Minibinder variants against a Salegentibacter lipocalin-like protein

The target was the lipocalin-like domain-containing protein from Salegentibacter.

Target sequence: MKHYFWMLCMALCFLLSCNSDDSCENSRIAITSMEEEYACNDTRYSLDISTTEEFQLITNIAEYEDKITGTCDPTLIDFTNFDLIIGKVQLTSGNDAIDYSFIESCTEGRNLYVTFIQNDAMIAPVITYHVLVPKAEANKNIEVRIFNQRRA

Starting binder sequence: GVRQINNIDDLEEFMAEASEEEAFNAAEIYWENRVKNNGLSDEEAEELWEELIAIFQEVMRRKQ

The two are predicted to dock like this:
Amino acid sequence: MKHYFWMLCMALCFLLSCNSDDSCENSRIAITSMEEEYACNDTRYSLDISTTEEFQLITNIAEYEDKITGTCDPTLIDFTNFDLIIGKVQLTSGNDAIDYSFIESCTEGRNLYVTFIQNDAMIAPVITYHVLVPKAEANKNIEVRIFNQRRA
Amino acid sequence: GVRQINNIDDLEEFMAEASEEEAFNAAEIYWENRVKNNGLSDEEAEELWEELIAIFQEVMRRKQ
Repeated sequence: MKHYFWMLCMALCFLLSCNSDDSCENSRIAITSMEEEYACNDTRYSLDISTTEEFQLITNIAEYEDKITGTCDPTLIDFTNFDLIIGKVQLTSGNDAIDYSFIESCTEGRNLYVTFIQNDAMIAPVITYHVLVPKAEANKNIEVRIFNQRRA
Repeated sequence: GVRQINNIDDLEEFMAEASEEEAFNAAEIYWENRVKNNGLSDEEAEELWEELIAIFQEVMRRKQ
């Protein structure tokens, strides 16, 4: 299925008069979480951030200790190999799960796509989202894009 | 706050402001999420993808 749609994308590029710079493709970057790596439980509710921004990029332990509160032990985090992207969002219903995709663009920086799967609970929770991403060699621009989707 | 995309209309609005590459990536993410989380059949997934591509193409044409 993915190859079929990829082939359609290539055809669309020809029809849209794309330039001949087709040597660069977007890449999906493998990500992980503090829940997976460090047994930090229920981070949607157990972590909080002190911020004037919608999300924070945390690159070392001092930044973590300055900006993040909660029950997870930050000394386990491998900031040599990872950076932490963390933010909060106000939802309009309960949250079943959060899906993540991290994509490096050829012409733009890195985009974190965060999808909140909402259920029918009549609550308006504030949910913390986070991922651990591979540390960038240079300070590339990072954007976060939020999707909300009702479950089936 | 961070922009939130709740439906196809929001996605189309995002595409109008985004680069071609970002618009296509957003469509792909939206589609993958719908297929996985709504349990779409192969036929339903293909129909949704055709709808998303038509929207993408129209938005890109308007921006040229």

All structures and effects on binding described here were predicted by a model, and none was measured in the laboratory.

The first variant carried E22→S/E28→D in helix 2 of the binder. E22 had formed a salt bridge with target R145 while lying against the like-charged target E108, and E28 had only grazed target R28. The pair was predicted to be neutral, and the starting sequence remained the working design. S22 made faint contact with target E108, N111 and Y113, and D28 stayed marginal. Relief from repulsion may have been offset by the lost salt bridge and packing.

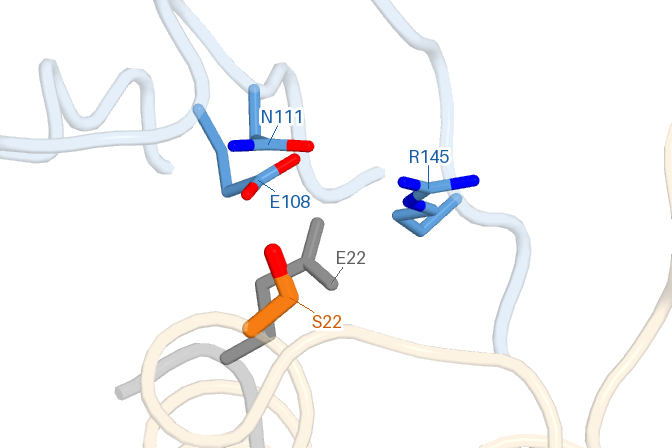
Binder E22→S near target E108, N111 and R145, with the old side chain in gray, the new one in orange and target residues in blue. Here and below, any dashes link polar atoms that lie close in one sampled model; the text goes by what most predictions agree on, which may be fewer bonds.

I5→E changed the binder's N-terminal loop, where I5 had rested on target F147 and made backbone hydrogen bonds with target I146 and N148. Computed binding went down sharply. E5 kept those contacts, but binder I29 and Y30 both came away from F147, while binder L11 moved onto it. A carboxylate probably disturbed the nonpolar cluster around this aromatic ring.

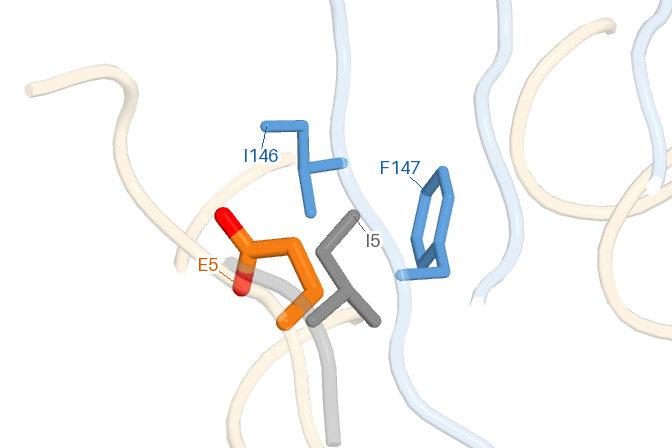
Binder I5→E beside target I146 and F147.

E22→V replaced, on its own, the helix 2 glutamate that had bridged to target R145 and crowded target E108. The calculation favored it, and it entered the working design. V22 lay against E108, binder N25 gained contact with target I103 and Y113, and binder N38 reached target A152. Valine likely removed the repulsion while retaining packing that serine had not supplied, although serine had been tried only alongside another replacement.

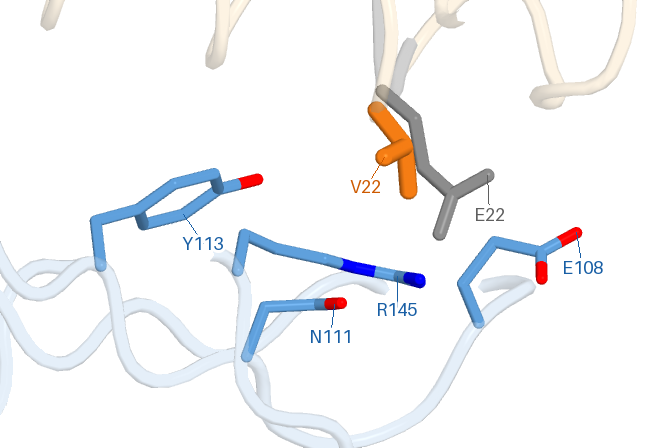
Binder E22→V with target E108, N111, Y113 and R145.

In S19→Q/E32→F, the binder's loop serine had hydrogen bonded to target E108, and its helix 2 glutamate had formed a salt bridge with target R28. This variant was predicted to be strongly deleterious. Q19 preserved the bond to E108, whereas F32 found no stable partner. The lost ion pair was a plausible cause, but a cost from the longer side chain at position 19 could not be excluded.

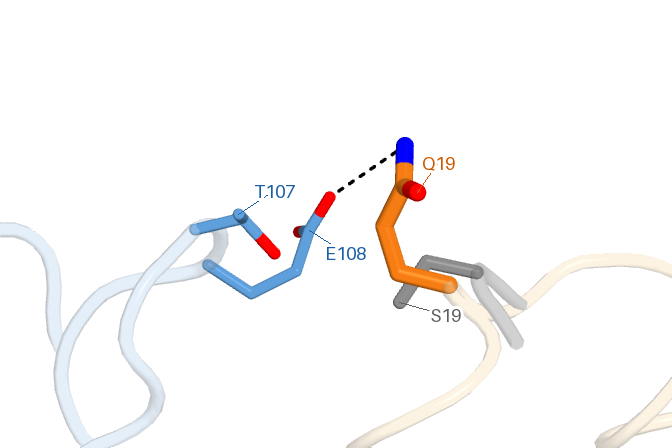
Binder S19→Q next to target T107 and E108.

I29→F/E32→V altered two helix 2 residues. I29 had sat against target Y113 and F147, and E32 had paired with target R28. The calculation heavily disfavored the combination. F29 touched target S101 and Y113 but not F147, V32 made no lasting contact, and binder N25 lost its packing on target I103 and Y113. New backbone bonds at the binder's N-terminus did not compensate. The ring may have been too bulky for this site, though its effect was not separated from that of the missing salt bridge.

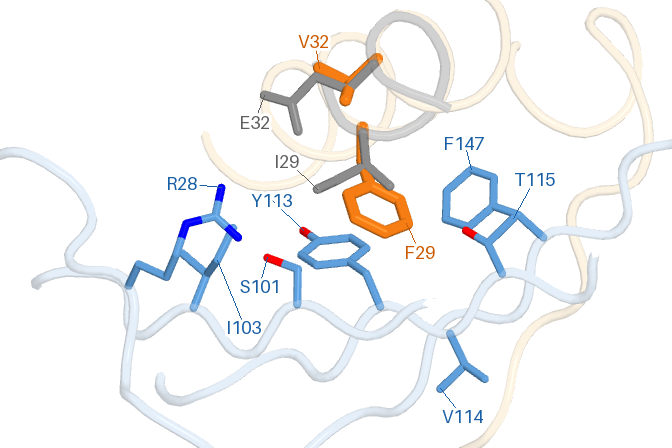
Binder I29→F/E32→V among target R28, S101, I103, Y113, V114, T115 and F147.

G1→S/N25→D combined a replacement at the N-terminus, which had no stable target contact, with one in helix 2, where N25 had hydrogen bonded to target N26 and touched target I103 and Y113. Computed binding went up, and both replacements were carried forward. S1 made a backbone hydrogen bond to target E54, D25 retained the contacts with N26 and I103, and binder E28 formed a salt bridge with target R28. Either a better anchored terminus or extra negative charge near that arginine could have accounted for the gain.

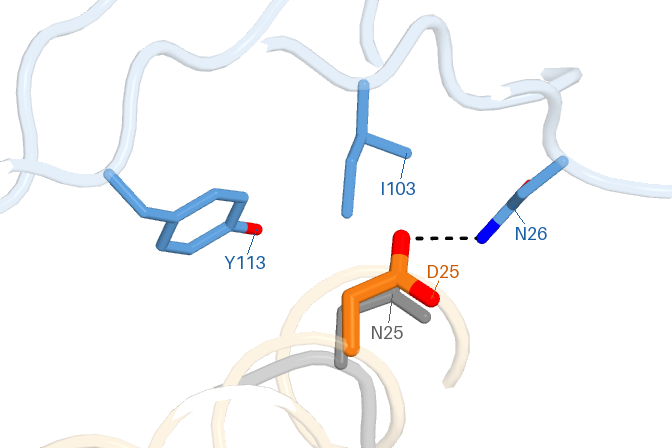
Binder N25→D with target N26, I103 and Y113.

R3→Q/I29→L changed a loop arginine that had only brushed target I146, along with the isoleucine lying on target Y113 and F147. A large drop in computed binding followed. Both new residues kept the same partners, and the salt bridge from binder E28 to target R28 disappeared. These contacts did not readily explain so large an effect, although leucine's different branching may have changed how helix 2 was seated.

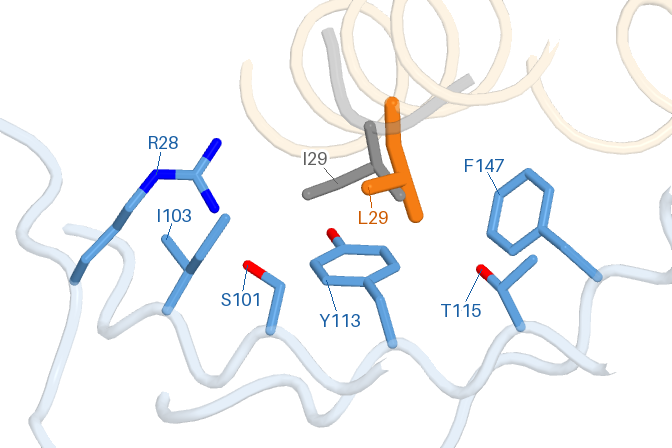
Binder I29→L among target R28, S101, I103, Y113, T115 and F147.

S1→A/E28→Q replaced the serine whose backbone had bonded to target E54 and the glutamate that had paired with target R28. Computed binding was essentially unchanged, and the working design was retained. A1 had no persistent contact, and Q28 only skimmed the arginine. Neither interaction therefore seemed essential, which hinted that D25 had mattered in the earlier gain.

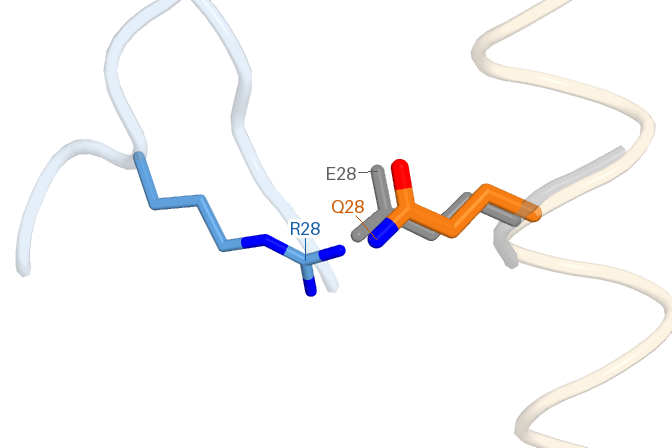
Binder E28→Q beside target R28.

E28→S/I29→M exchanged neighbors in helix 2, the first previously paired with target R28 and the second resting on target Y113 and F147. The variant was predicted to be deleterious. S28 lost touch with the target, M29 kept both aromatic partners and added target S101, and binder S1 and V2 lost their backbone bonds to target E54. Since the E28 salt bridge had appeared dispensable, the long, flexible methionine was the likelier cause.

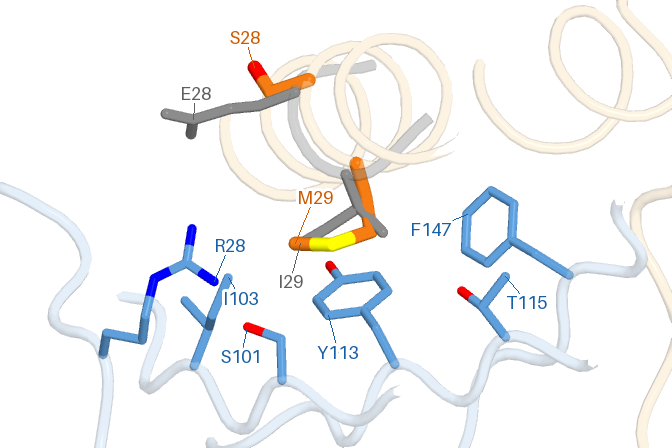
Binder E28→S/I29→M with target R28, S101, I103, Y113, T115 and F147.

R34→M/N38→Q lay farther along helix 2. R34 had made only glancing contact with target Q149, as had N38 with target Q149 through A152. The pair was predicted to be beneficial and joined the working design. M34 settled against Q149, the backbones of binder M34 and Y30 hydrogen bonded to that residue, and Q38 bonded to the backbone of target R150. Glutamine's extra reach may have helped, as may the removal of a positive charge near target R150 and R151, but neither replacement was tried alone.

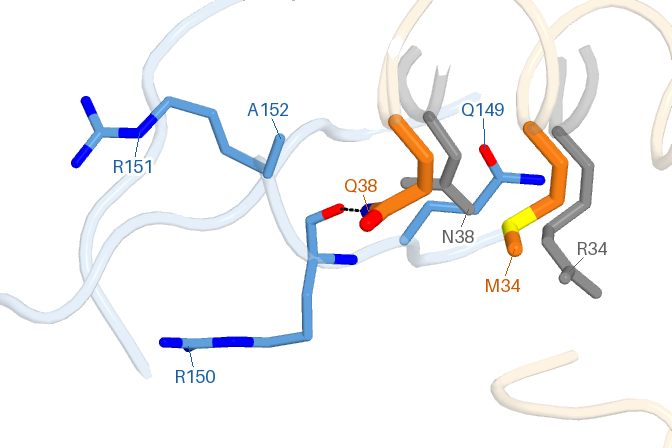
Binder R34→M/N38→Q along target Q149, R150, R151 and A152.

E21→D/I29→V shortened two helix 2 side chains. E21 had hydrogen bonded to target S105 and T107, and I29 by then lay on target I103 and Y113. The calculation showed no clear preference, so neither replacement was kept. D21 held only T107 and V29 only Y113, while binder D25 gained packing against target N26. Modest trimming appeared tolerable at both sites.

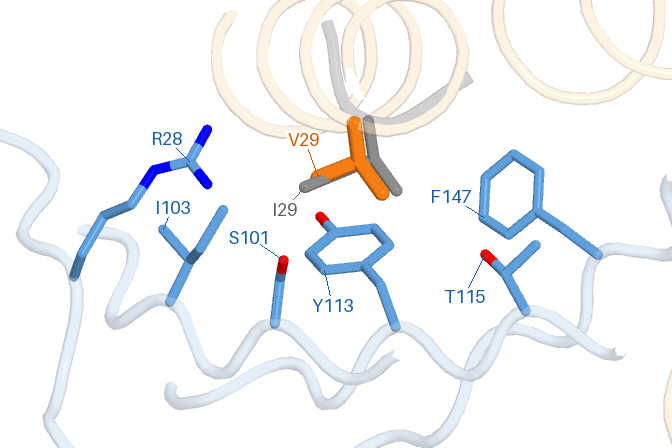
Binder I29→V among target R28, S101, I103, Y113, T115 and F147.

I29→V was then made alone, again replacing the isoleucine that had contacted target I103 and Y113. It was predicted to be neutral and was not adopted. V29 kept Y113 and gave up I103. Valine shares isoleucine's branching at the beta carbon, so that compact shape may have mattered more than the contact with I103.

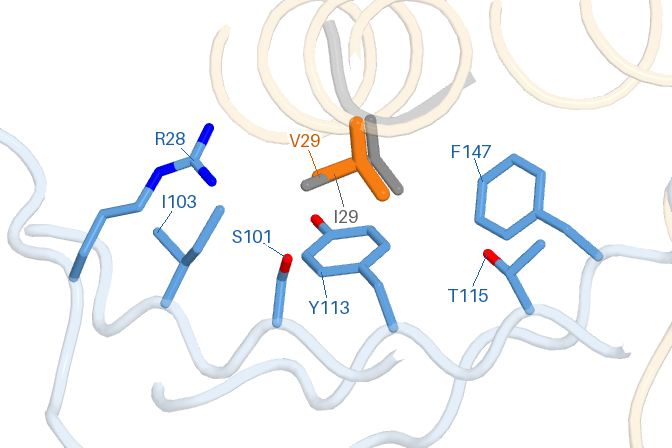
Binder I29→V shown with target R28, S101, I103, Y113, T115 and F147.

E32→W/N37→I put two hydrophobic residues into helix 2. E32 had bridged to target R28, while N37 had touched target I117, hydrogen bonded to target Q149 and shared a backbone bond with target A152. Computed binding stayed about level, and the working design stood. W32 had no stable contact, and I37 nestled against target I117, Q149 and R151. Either the new packing offset the lost polar bonds, or the E32 salt bridge mattered less than the earlier paired replacements had suggested.

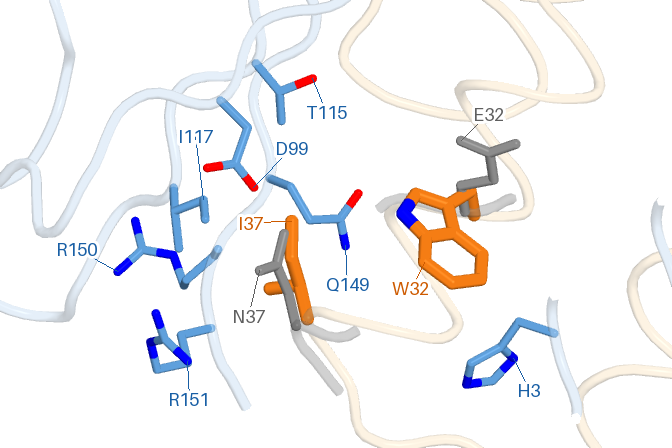
Binder E32→W/N37→I with target H3, D99, T115, I117, Q149, R150 and R151.

N37→S/Q38→A placed smaller side chains where N37 had engaged target I117, Q149 and A152 and Q38 had bonded to the backbone of target R150. The calculation strongly disfavored this variant. S37 retained only the backbone bond to A152, and A38 hardly reached the target. This stretch of helix 2 probably needed side chains long enough to meet the target's C-terminal segment.

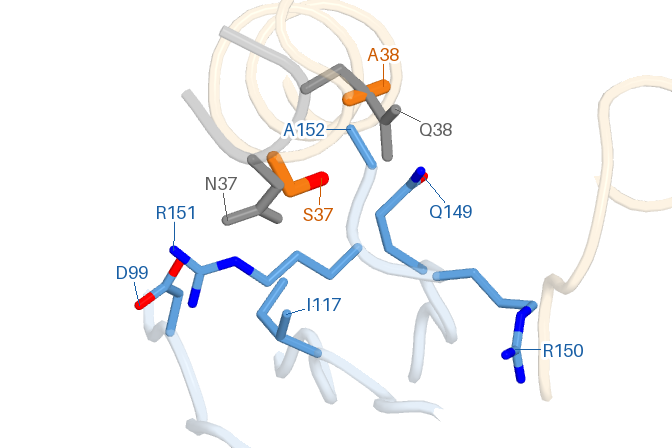
Binder N37→S/Q38→A near target D99, I117, Q149, R150, R151 and A152.

L11→P/E28→R changed a helix 1 leucine at the fringe of target F147 and the helix 2 glutamate paired with target R28. Computed binding fell steeply. The binder shifted on the target, P11 made no lasting contact, and the new arginine sat close to the target's own R28. Binder V2 also came off target E54 and I146. Proline tends to break helices and like charges repel, so either replacement could have contributed.

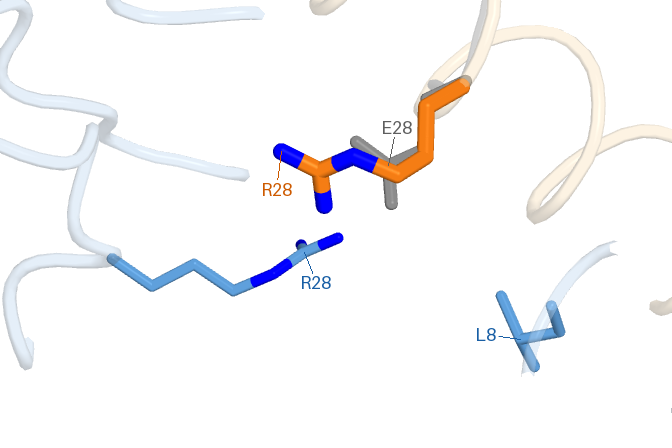
Binder E28→R with target L8 and R28.

In Q4→R/I29→L, the loop glutamine had lain against target V89 and I146 and hydrogen bonded to target N148 and the backbone of target Q90. I29 had contacted target I103 and Y113. The pair was predicted to be highly deleterious. The binder changed position, R4 kept only faint contacts, binder N6 lost its bond to N148, and L29 lay on target S101, Y113 and F147. Loss of the glutamine's bonds was a plausible cause, but leucine had also been present in an earlier large decline.

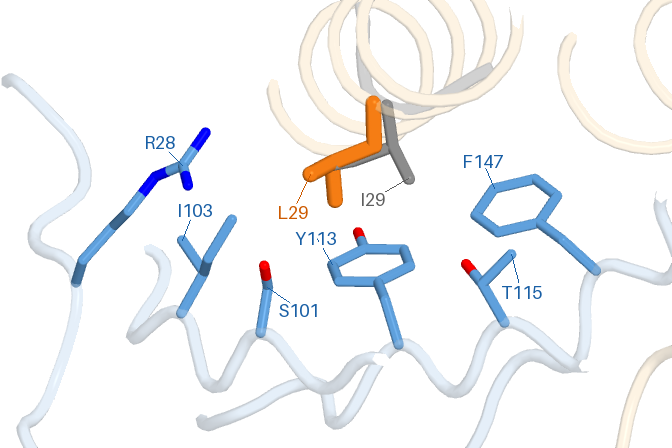
Binder I29→L shown with target R28, S101, I103, Y113, T115 and F147.

S19→A removed the hydroxyl from the binder's loop serine, which had both touched and hydrogen bonded to target E108. Computed binding went down. A19 still lay against E108 without the hydrogen bond, and binder Q4 lost its bond to the backbone of target Q90. The hydroxyl probably served as a useful donor to the target carboxylate.

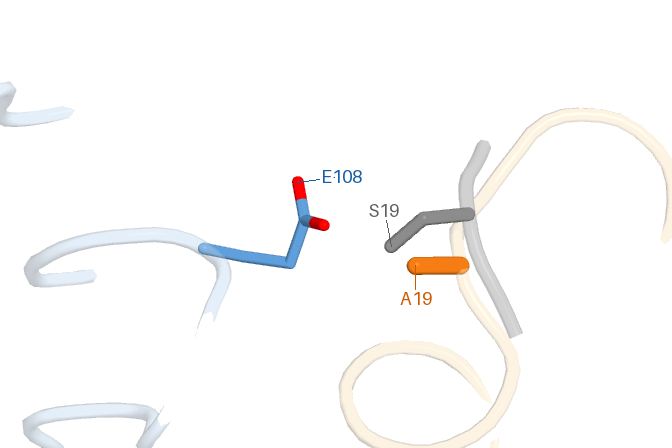
Binder S19→A beside target E108.

The best design overall carried G1→S/E22→V/N25→D/R34→M/N38→Q. Its computed binding was far above that of the starting design, and its interface was predicted with confidence.

Final binder sequence: SVRQINNIDDLEEFMAEASEEVAFDAAEIYWENMVKNQGLSDEEAEELWEELIAIFQEVMRRKQ

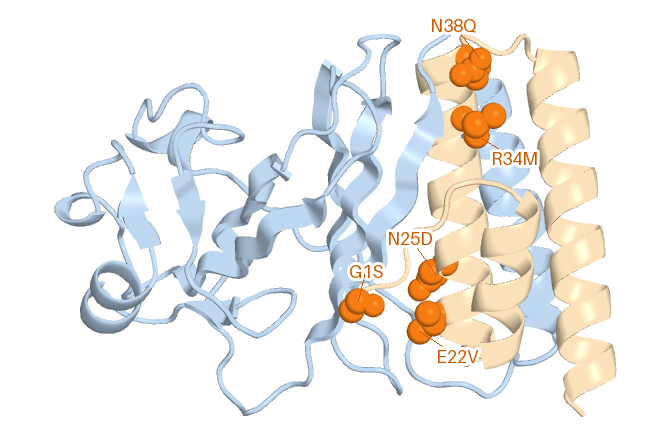
The whole final complex, with the target in pale blue, the binder in pale orange and side chains that differ from the start as orange spheres.

Taken together, the predictions favored a binder whose N-terminal loop paired with the target strand at I146 and N148 while helix 2 covered the adjacent sheet. In the loop, they preferred hydrophobic I5 over glutamate against target F147 and, less certainly, a hydrogen-bonding glutamine at position 4. Near target E108 they favored a small donor at binder position 19 and a compact nonpolar residue at 22. Binder position 29, over target Y113, did best with beta-branched isoleucine or valine. On evidence from paired replacements only, they also favored aspartate at 25 near target N26, methionine at 34 against target Q149, and enough reach at 37 and 38 to engage target I117, Q149 and R150. The salt bridges to target R28 could each be lost in some variant without a clear computed cost.

The predictions argued against acidic side chains at binder positions 5 and 22 and against removing the hydroxyl at 19. They also disfavored every variant with leucine, methionine or phenylalanine at 29, small residues at both 37 and 38, or a helix 1 proline combined with an arginine facing target R28, although none of these replacements was examined alone.